# A nanobody on the helical face of a bacterial signaling protein

The surface this nanobody covers is built from helices, with a hydrophobic patch bordered by charged and polar side chains. It belongs to a hybrid signal transduction histidine kinase and diguanylate cyclase/phosphodiesterase from Alcanivoracaceae.

Target sequence, possibly a single domain: MSRQEAVDLAVIQELKEVMGADFPRLVVSFVKDGEQRLRAIQGGLVAADVEVVRQQAHSFKGSSGNLGAVRVSALCLEMESAARDGDLAVAASLFDPLREAFESARMRLESL

Starting nanobody (VHH, 112 residues): EVQLVESGGGLVQAGGSLRLSCVASGIISSLNPMAWYRQPPGNERDWVATIIRFSTFYADSVKGRFTVSRDNAKNTLYLQMNSLEPEDTATYYCWDKARKIWGQGTLVTVSS

Predicted starting complex, target first:
């Protein structure tokens, strides 16, 4: 798997231009959503609940992609696929990389 | 010159649903950012939802309950509002970001 940038700056610049004064609200909302989804994914992994993991990864993939958090989105795709296949070991191995990618995206988005 | 006309507002009981429409008098591109705002009685206009190309964004207060969409063949932007609460009472406005024009508004009243 090739290393991927934490954020797509072109997507973010367009969002800033379109949203104007409302852009910070998008960042706050994304951070809140991401924290909640990471907690839910961790809970699903602990409970061996592949469907919770799949559902949360799927949703987080969408929201992160919309914001240009491209590494988060890519890792969510991998986790969703692993969960769909019932492979909790692979899904669990992706959690720490996913959390780190989210933190990197958060820091980048909050500095803009 | 494009003009925007909202419709679909009305009186609804808490927990109910409404679908708002915003019809443009001219062609709107699927690439044109459009948004819904609302103005509660006696308050400032507040952001509700935005659609940019194929991505949708929502204020936290409506996330999970409202869905923005558009039908380019009909030059129409929609706002599906579910699980309505009294706090959703407002005049709802359609906004065309590219042209910087507002619609006239449609009143939504949610009774408890």
């Amino acid at each position: 798997m090739s290393r991927q940038e934490a954020v797509d700056l072109a997507v973010i610049q367009e969002l800033k231009e379109v949203m104007g004064a409302d852009f910070p609200r998008l960042v706050v909302s994304f951070v809140k959503d991401g924290e909640q989804r990471l907690r839910a994914i961790q809970g699903g992994l602990v409970a061996a609940d592949v469907e919770v993991v799949r559902q949360q990864a799927h949703s987080f993939k969408g929201s992160s992609g919309n914001l240009g958090a491209v590494r988060v989105s890519a890792l969510c795709l991998e986790m969703e696929s692993a969960a769909r296949d019932g492979d909790l070991a692979v899904a669990a191995s992706l959690f720490d990389p996913l959390r780190e990618a989210f933190e990197s995206a958060r820091m980048r988005l909050e500095s803009l | 010159e494009v003009q925007l006309v909202e419709s679909g507002g009305g009186l609804v009981q808490a927990g109910g649903s409404l679908r708002l429409s915003c019809v443009a008098s001219g062609i709107i591109s699927s690439l044109n950012p459009m948004a819904w705002y609302r103005q509660p009685p006696g308050n400032e206009r507040d952001w509700v939802a935005t659609i940019i190309r194929f991505s949708t964004f929502y204020a936290d207060s409506v996330k999970g309950r409202f869905t923005v969409s558009r039908d380019n063949a009909k030059n129409t932007l929609y706002l599906q509002m579910n699980s309505l609460e009294p706090e959703d009472t407002a005049t709802y406005y359609c906004w065309d970001k590219a042209r910087k024009i507002w619609g006239q508004g449609t009143l939504v009243t949610v009774s408890s």

The target's Leu15, Val18, Met19, Leu26 and Leu67 form the patch, with Glu14, Asp22, Arg25, Ser29 and Asn66 around it. Numbering is sequential along each chain and follows no antibody scheme.

However plausible they look, all structures and binding effects here are computed rather than measured. Each candidate carries substitutions in the binder and is compared with the reference, the best design so far.

## CDR2 and the hydrophobic patch

Problem: The binder's Ile52 rests against the target's Val18. What does I52L do?

Solution: The candidate ranks worse, and its placement on the target is uncertain. Leucine is just as greasy as isoleucine, so shape may matter here.

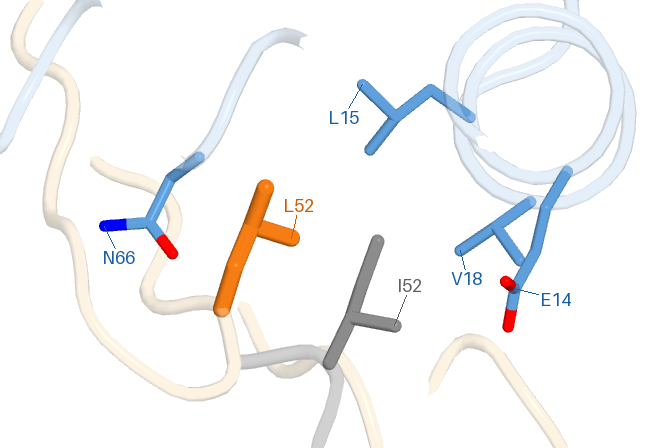
I52L is shown with the old side chain gray, the new one orange, and target residues Glu14, Leu15, Val18 and Asn66 blue. Dashes in these pictures mark polar contacts in a single prediction; the text goes by what most predictions agree on, which may be fewer bonds.

Problem: What if I52H replaces that same Val18 contact with a polar ring?

Solution: Predicted affinity is about unchanged, and Ile52 stays. Histidine still meets Val18 and also touches and hydrogen-bonds to the target's Glu14, perhaps just repaying the cost of shedding water.

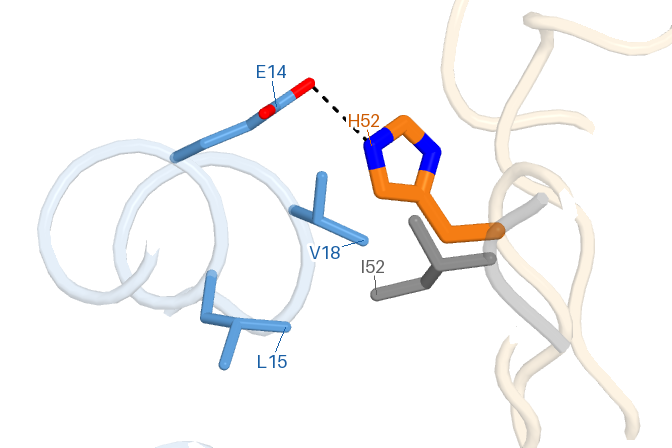
I52H appears beside target Glu14, Leu15 and Val18.

Problem: The binder's Arg53 forms a salt bridge with the target's Glu14. How does R53Y fare?

Solution: It is predicted to impair binding severely, and no reliable pose emerges. Tyrosine cannot supply the positive charge this arrangement seems to need.

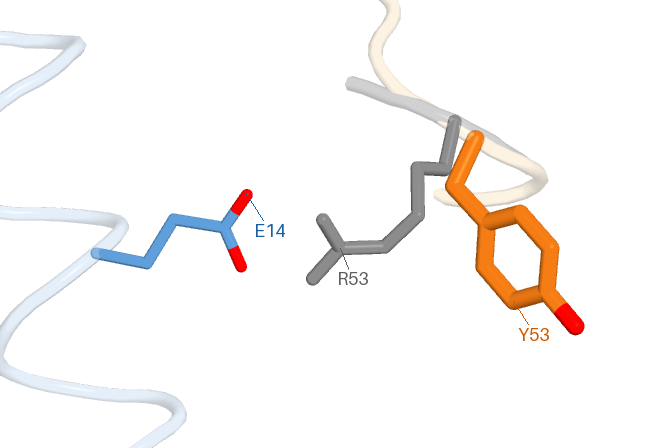
R53Y is overlaid on the reference pose near target Glu14.

Problem: The binder's Phe57 sits among the target's Leu15, Leu26, Asn66 and Leu67. What follows from F57K?

Solution: Predicted affinity falls steeply. The complex cannot be modelled with confidence, but burying a charge among leucines is probably costly.

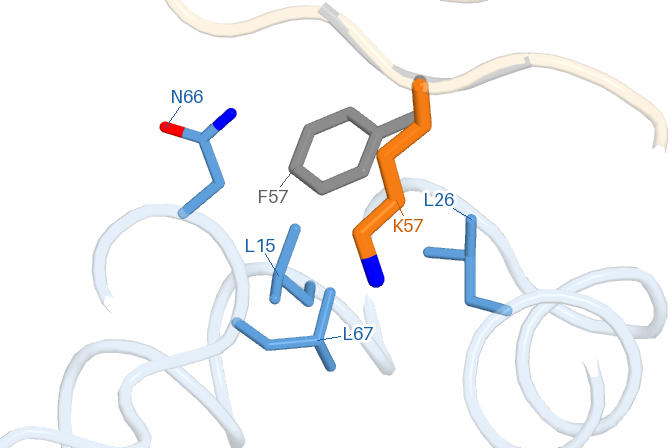
F57K is overlaid on the reference pose among target Leu15, Leu26, Asn66 and Leu67.

Problem: Arg53 pairs with the target's Glu14, while the binder's Ser55 touches and hydrogen-bonds to the target's Asn66. What about R53T/S55G?

Solution: The pair is computed to be unfavorable, with no dependable pose. Losing either polar contact could be responsible.

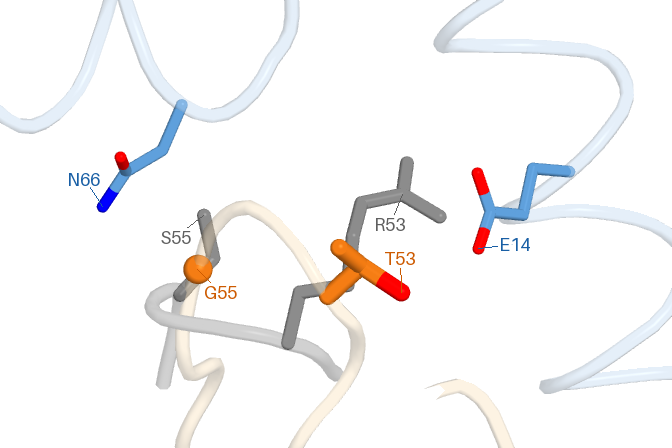
R53T/S55G is drawn with target Glu14 and Asn66.

Problem: F57W enlarges the ring that meets the target's leucines and Asn66. How does it compare?

Solution: It ranks better and becomes the reference. Trp57 contacts Leu15, Leu26 and Asn66, though no longer Leu67, and hydrogen-bonds to Asn66's side chain and backbone. The binder's Ile52 gains contact with Glu14, while its Thr50 and Ser55 loosen from Met19 and Asn66. A ring that can hydrogen-bond plausibly suits this polar-edged patch.

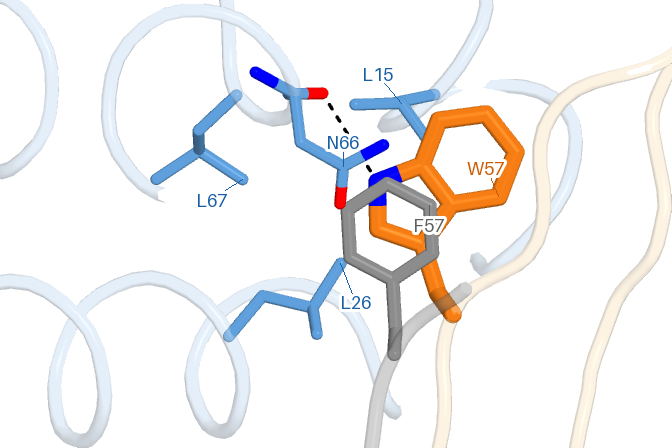
F57W is shown among target Leu15, Leu26, Asn66 and Leu67.

## Around the target's Glu14 and Val18

Problem: With Trp57 in place, the binder's Arg53 still pairs with Glu14. What does R53H bring?

Solution: Predicted affinity drops sharply, and the pose is unresolved. Histidine, shorter and mostly neutral, probably cannot sustain the salt bridge.

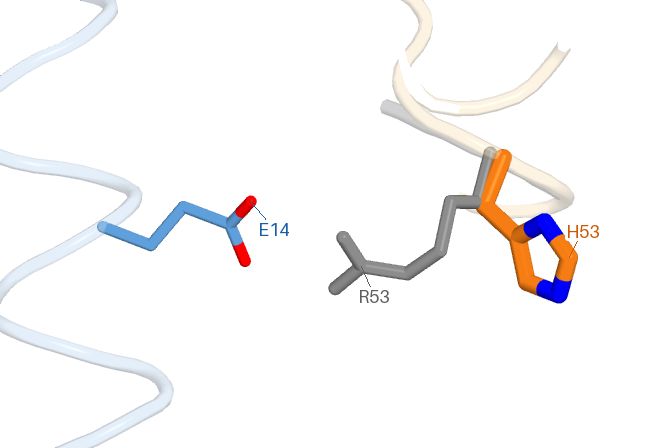
R53H is overlaid on the reference pose beside target Glu14.

Problem: Pro33, in CDR1, leans on the target's Val18. What is the effect of P33N?

Solution: The candidate ranks far worse and has no clear placement. A polar amide is likely a poor partner for valine's methyl groups.

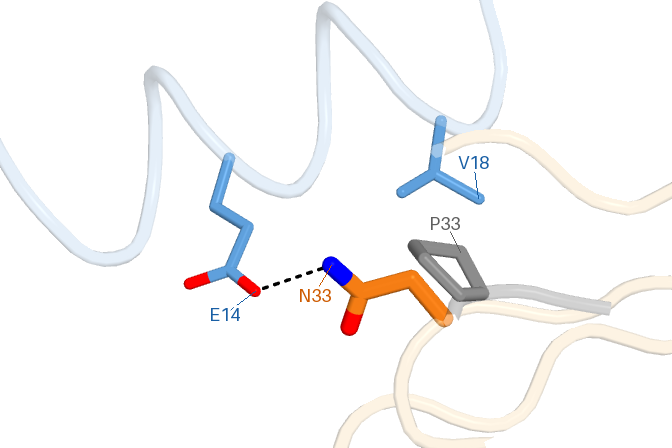
P33N appears with target Glu14 and Val18.

Problem: In CDR2, Ile52 now touches the target's Glu14 and Val18, while Phe54 has no lasting target contact. How does I52L/F54G do?

Solution: It is computed to be strongly unfavorable, leaving no trustworthy pose. I52L already ranks worse in the starting design, and glycine may also loosen the loop.

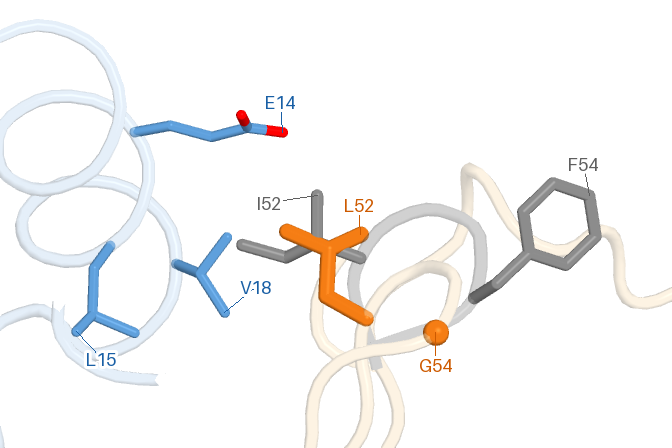
I52L/F54G is drawn near target Glu14, Leu15 and Val18.

## CDR2 with CDR3 and CDR1

Problem: The binder's Trp57 engages the target's Leu15, Leu26 and Asn66, while Lys97 in CDR3 only grazes the target's Glu17 and Val18. What happens with W57F/K97G?

Solution: Predicted affinity falls a long way, with no settled pose. Giving up tryptophan's hydrogen bonds may contribute, but the two effects are not separated here.

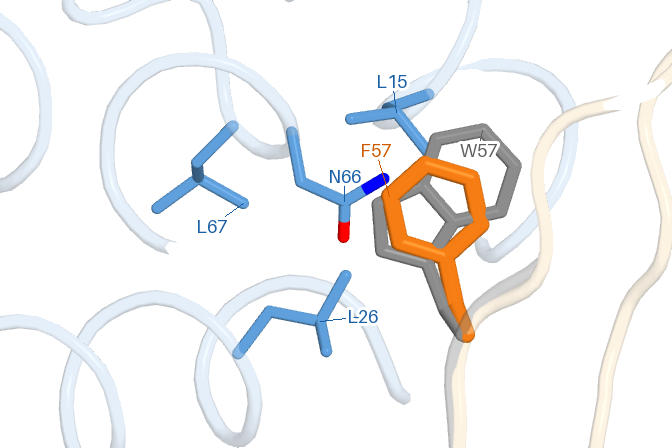
W57F is overlaid on the reference pose with target Leu15, Leu26, Asn66 and Leu67.

Problem: Starting from those same contacts, where does W57M/K97Y land?

Solution: It ranks far worse, and its contacts cannot be assigned. Flexible methionine may replace a ring poorly, tyrosine may crowd the CDR3 edge, or both.

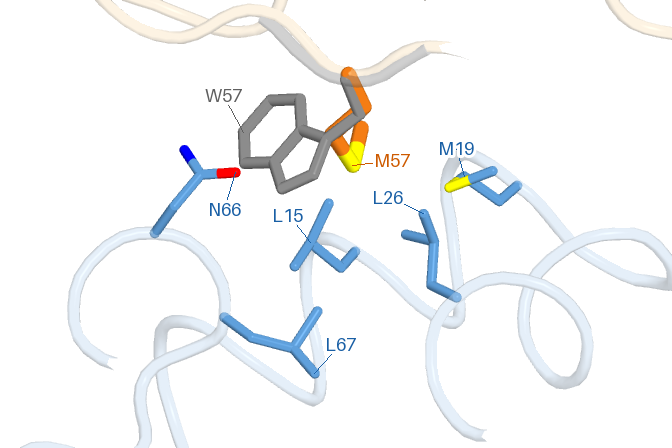
W57M is overlaid on the reference pose with target Leu15, Met19, Leu26, Asn66 and Leu67.

Problem: Thr50 in CDR2 brushes the target's Val18 and Met19. What comes of T50V, which trades a hydroxyl for a methyl?

Solution: It is predicted to impair binding greatly, and no convincing pose is found. Threonine's faint target contacts do not explain so large a loss.

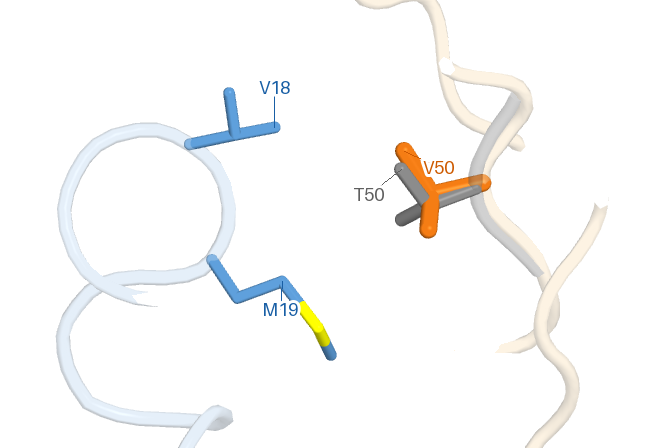
T50V is overlaid on the reference pose near target Val18 and Met19.

Problem: The binder's Ser55 now only skims the target's Asn66. What does S55E do?

Solution: The substitution is computed to be highly unfavorable, with the pose left in doubt. The loop may not accommodate a longer, negatively charged side chain.

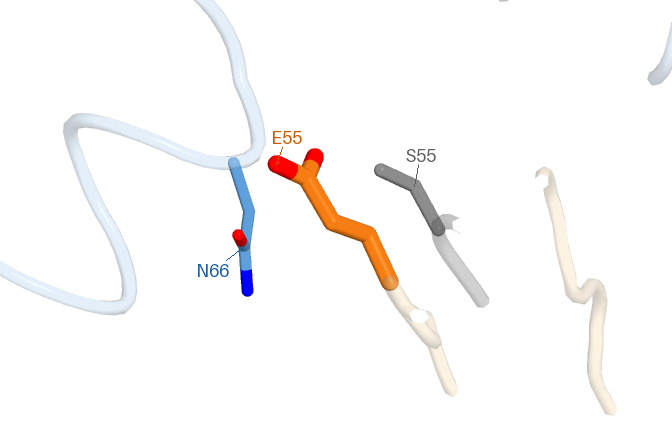
S55E is shown beside target Asn66.

Problem: The binder's Pro33 meets the target's Val18, and Trp57 lies against the target's Leu15, Leu26 and Asn66. How does P33L/W57Y fare?

Solution: Predicted affinity rises, and both substitutions enter the reference. The pose shifts. Leu33 keeps the Val18 contact, while Tyr57 nestles against the target's Leu26, Phe30, Ser63 and Leu67, hydrogen-bonding to Asn66 and the Ser63 backbone.

The binder's Ile52 leaves Glu14 and Val18 to lie against Asn66, bonding to it through its own backbone. Framework Trp47 gains contact with the target's Arg25, and Arg53 loses its salt bridge, which apparently matters mainly in the earlier pose. The new seating may fit the patch better, though neither substitution can take sole credit.

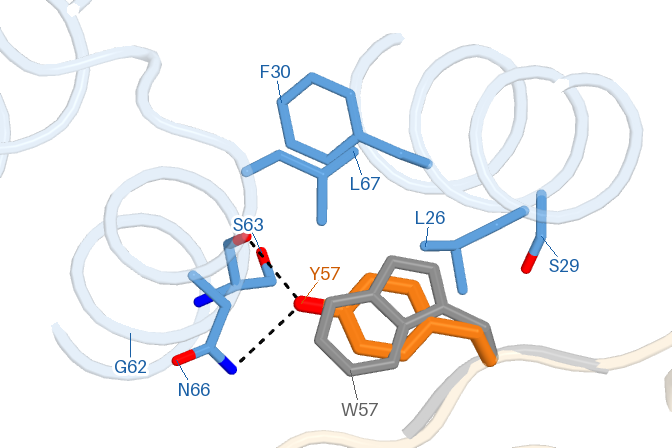
W57Y is shown with the old binder laid onto the new pose, near target Leu26, Phe30, Ser63, Asn66 and Leu67.

Problem: In this pose, the binder's Lys97 presses on the target's Val18. What does K97G do alone?

Solution: It is predicted to improve binding and is carried forward. Gly97 hardly reaches Val18, and the binder's Arg53 loses a hydrogen bond to Asn66, so the contacts offer no clear explanation. Removing a charge beside a hydrophobic surface may help. The contrast with W57F/K97G suggests that the surrounding sequence matters.

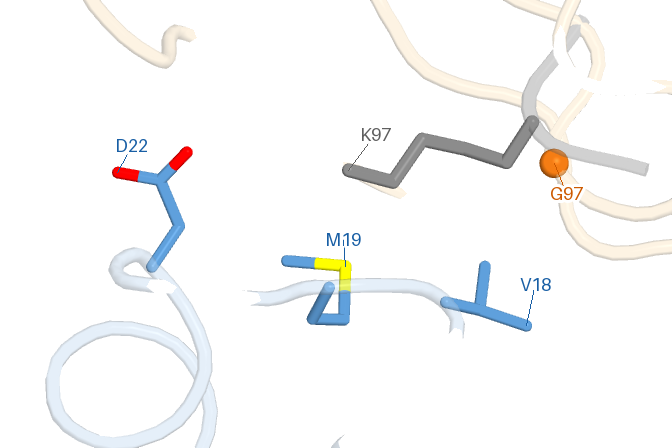
K97G appears with target Val18, Met19 and Asp22.

Problem: Leu31 in CDR1 makes no persistent contact with the target. How does L31S compare?

Solution: The candidate ranks better and becomes the reference. Ser31 makes no steady contact either, so any benefit is presumably indirect, perhaps through loop conformation.

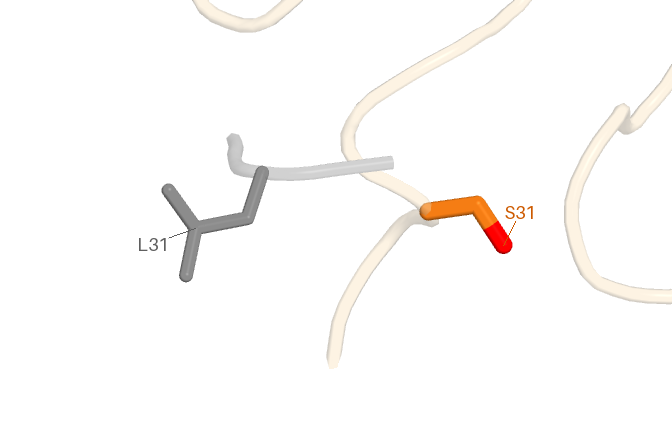
L31S is shown with the old binder laid onto the new pose and no target residue close enough to draw.

## CDR2 and CDR1 along the target's helices

Problem: The binder's Tyr57 sits in the hydrophobic patch, hydrogen-bonded to the target's Asn66 and Ser63 backbone. What happens when Y57F removes its hydroxyl?

Solution: Predicted affinity falls, so Tyr57 stays. Phenylalanine keeps the packing and adds the target's Ser29, but loses both hydrogen bonds. A new bond from the binder's Ser55 to Asn66 apparently does not make up for the hydroxyl.

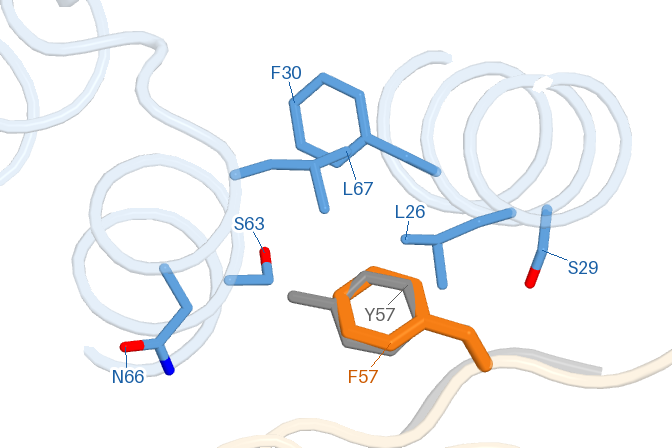
Y57F is drawn among target Leu26, Ser29, Phe30, Ser63, Asn66 and Leu67.

Problem: Tyr58 in CDR2 hydrogen-bonds through its backbone to the target's Ser29. What does Y58M change?

Solution: The ranking is essentially level, and Tyr58 is retained. The bond survives, as expected of a main-chain contact, and the binder's Thr50 picks up the target's Met19.

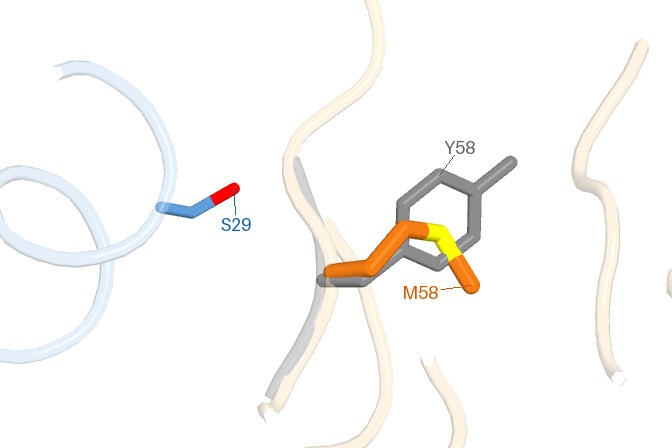
Y58M appears beside target Ser29.

Problem: The binder's Leu33 touches the target's Val18, and in the current reference Arg53 again hydrogen-bonds to the target's Asn66. What results from L33F/R53E?

Solution: The pair is computed to be unfavorable and is dropped. Phe33 spreads across the target's Leu15, Val18 and Met19, while Glu53 finds no steady partner. The lost bond, the reversed charge or the bulkier ring could each be responsible.

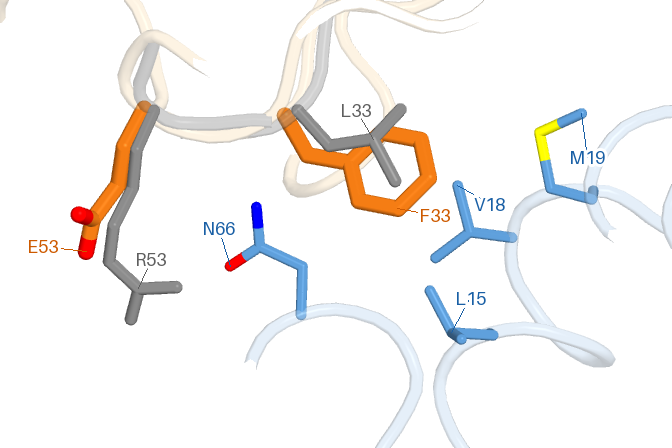
L33F/R53E is shown with target Leu15, Val18, Met19 and Asn66.

## The whole interface

The best design carries L31S/P33L/F57Y/K97G. It ranks far better than the start, and its interface is predicted with confidence.

Its sequence: EVQLVESGGGLVQAGGSLRLSCVASGIISSSNLMAWYRQPPGNERDWVATIIRFSTYYADSVKGRFTVSRDNAKNTLYLQMNSLEPEDTATYYCWDGARKIWGQGTLVTVSS

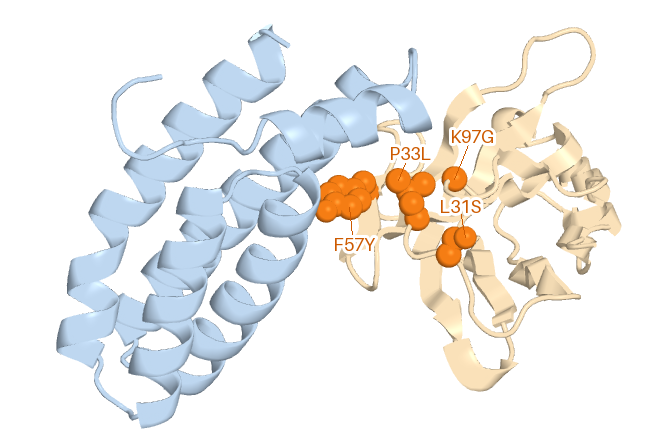
The whole complex shows the target in pale blue and the binder in pale orange, with side chains that differ from the start as orange spheres.

The predictions favor an aromatic ring that can hydrogen-bond at binder position 57. Tryptophan and tyrosine each outrank phenylalanine in their own setting, with tyrosine covering the target's Leu26, Phe30 and Leu67 while bonding to Ser63 and Asn66. The binder's Ile52 and Arg53 also hold Asn66, and its Ser55 bonds to the Ser63 backbone. A moderately sized nonpolar residue at 33 appears to suit the target's Val18. Glycine at 97 and serine at 31 are favored in this pose despite little or no contact.

The framework supplies further modelled contacts, none tested by substitution. Its Trp47 lies across the target's Met19, Asp22, Arg25 and Leu26, and its Tyr37 hydrogen-bonds to Asp22. The binder's Asp46, Asp60 and Lys63 form salt bridges with the target's Arg25, Lys32 and Asp33, respectively.

The predictions disfavor lysine at 57, asparagine at 33, glutamate at 55, valine at 50 and leucine at 52, all tried before the pose shifts, as well as every candidate that replaces Arg53. Overall, they favor nonpolar cover for the patch, hydrogen bonds along its edge and paired charges at the rim.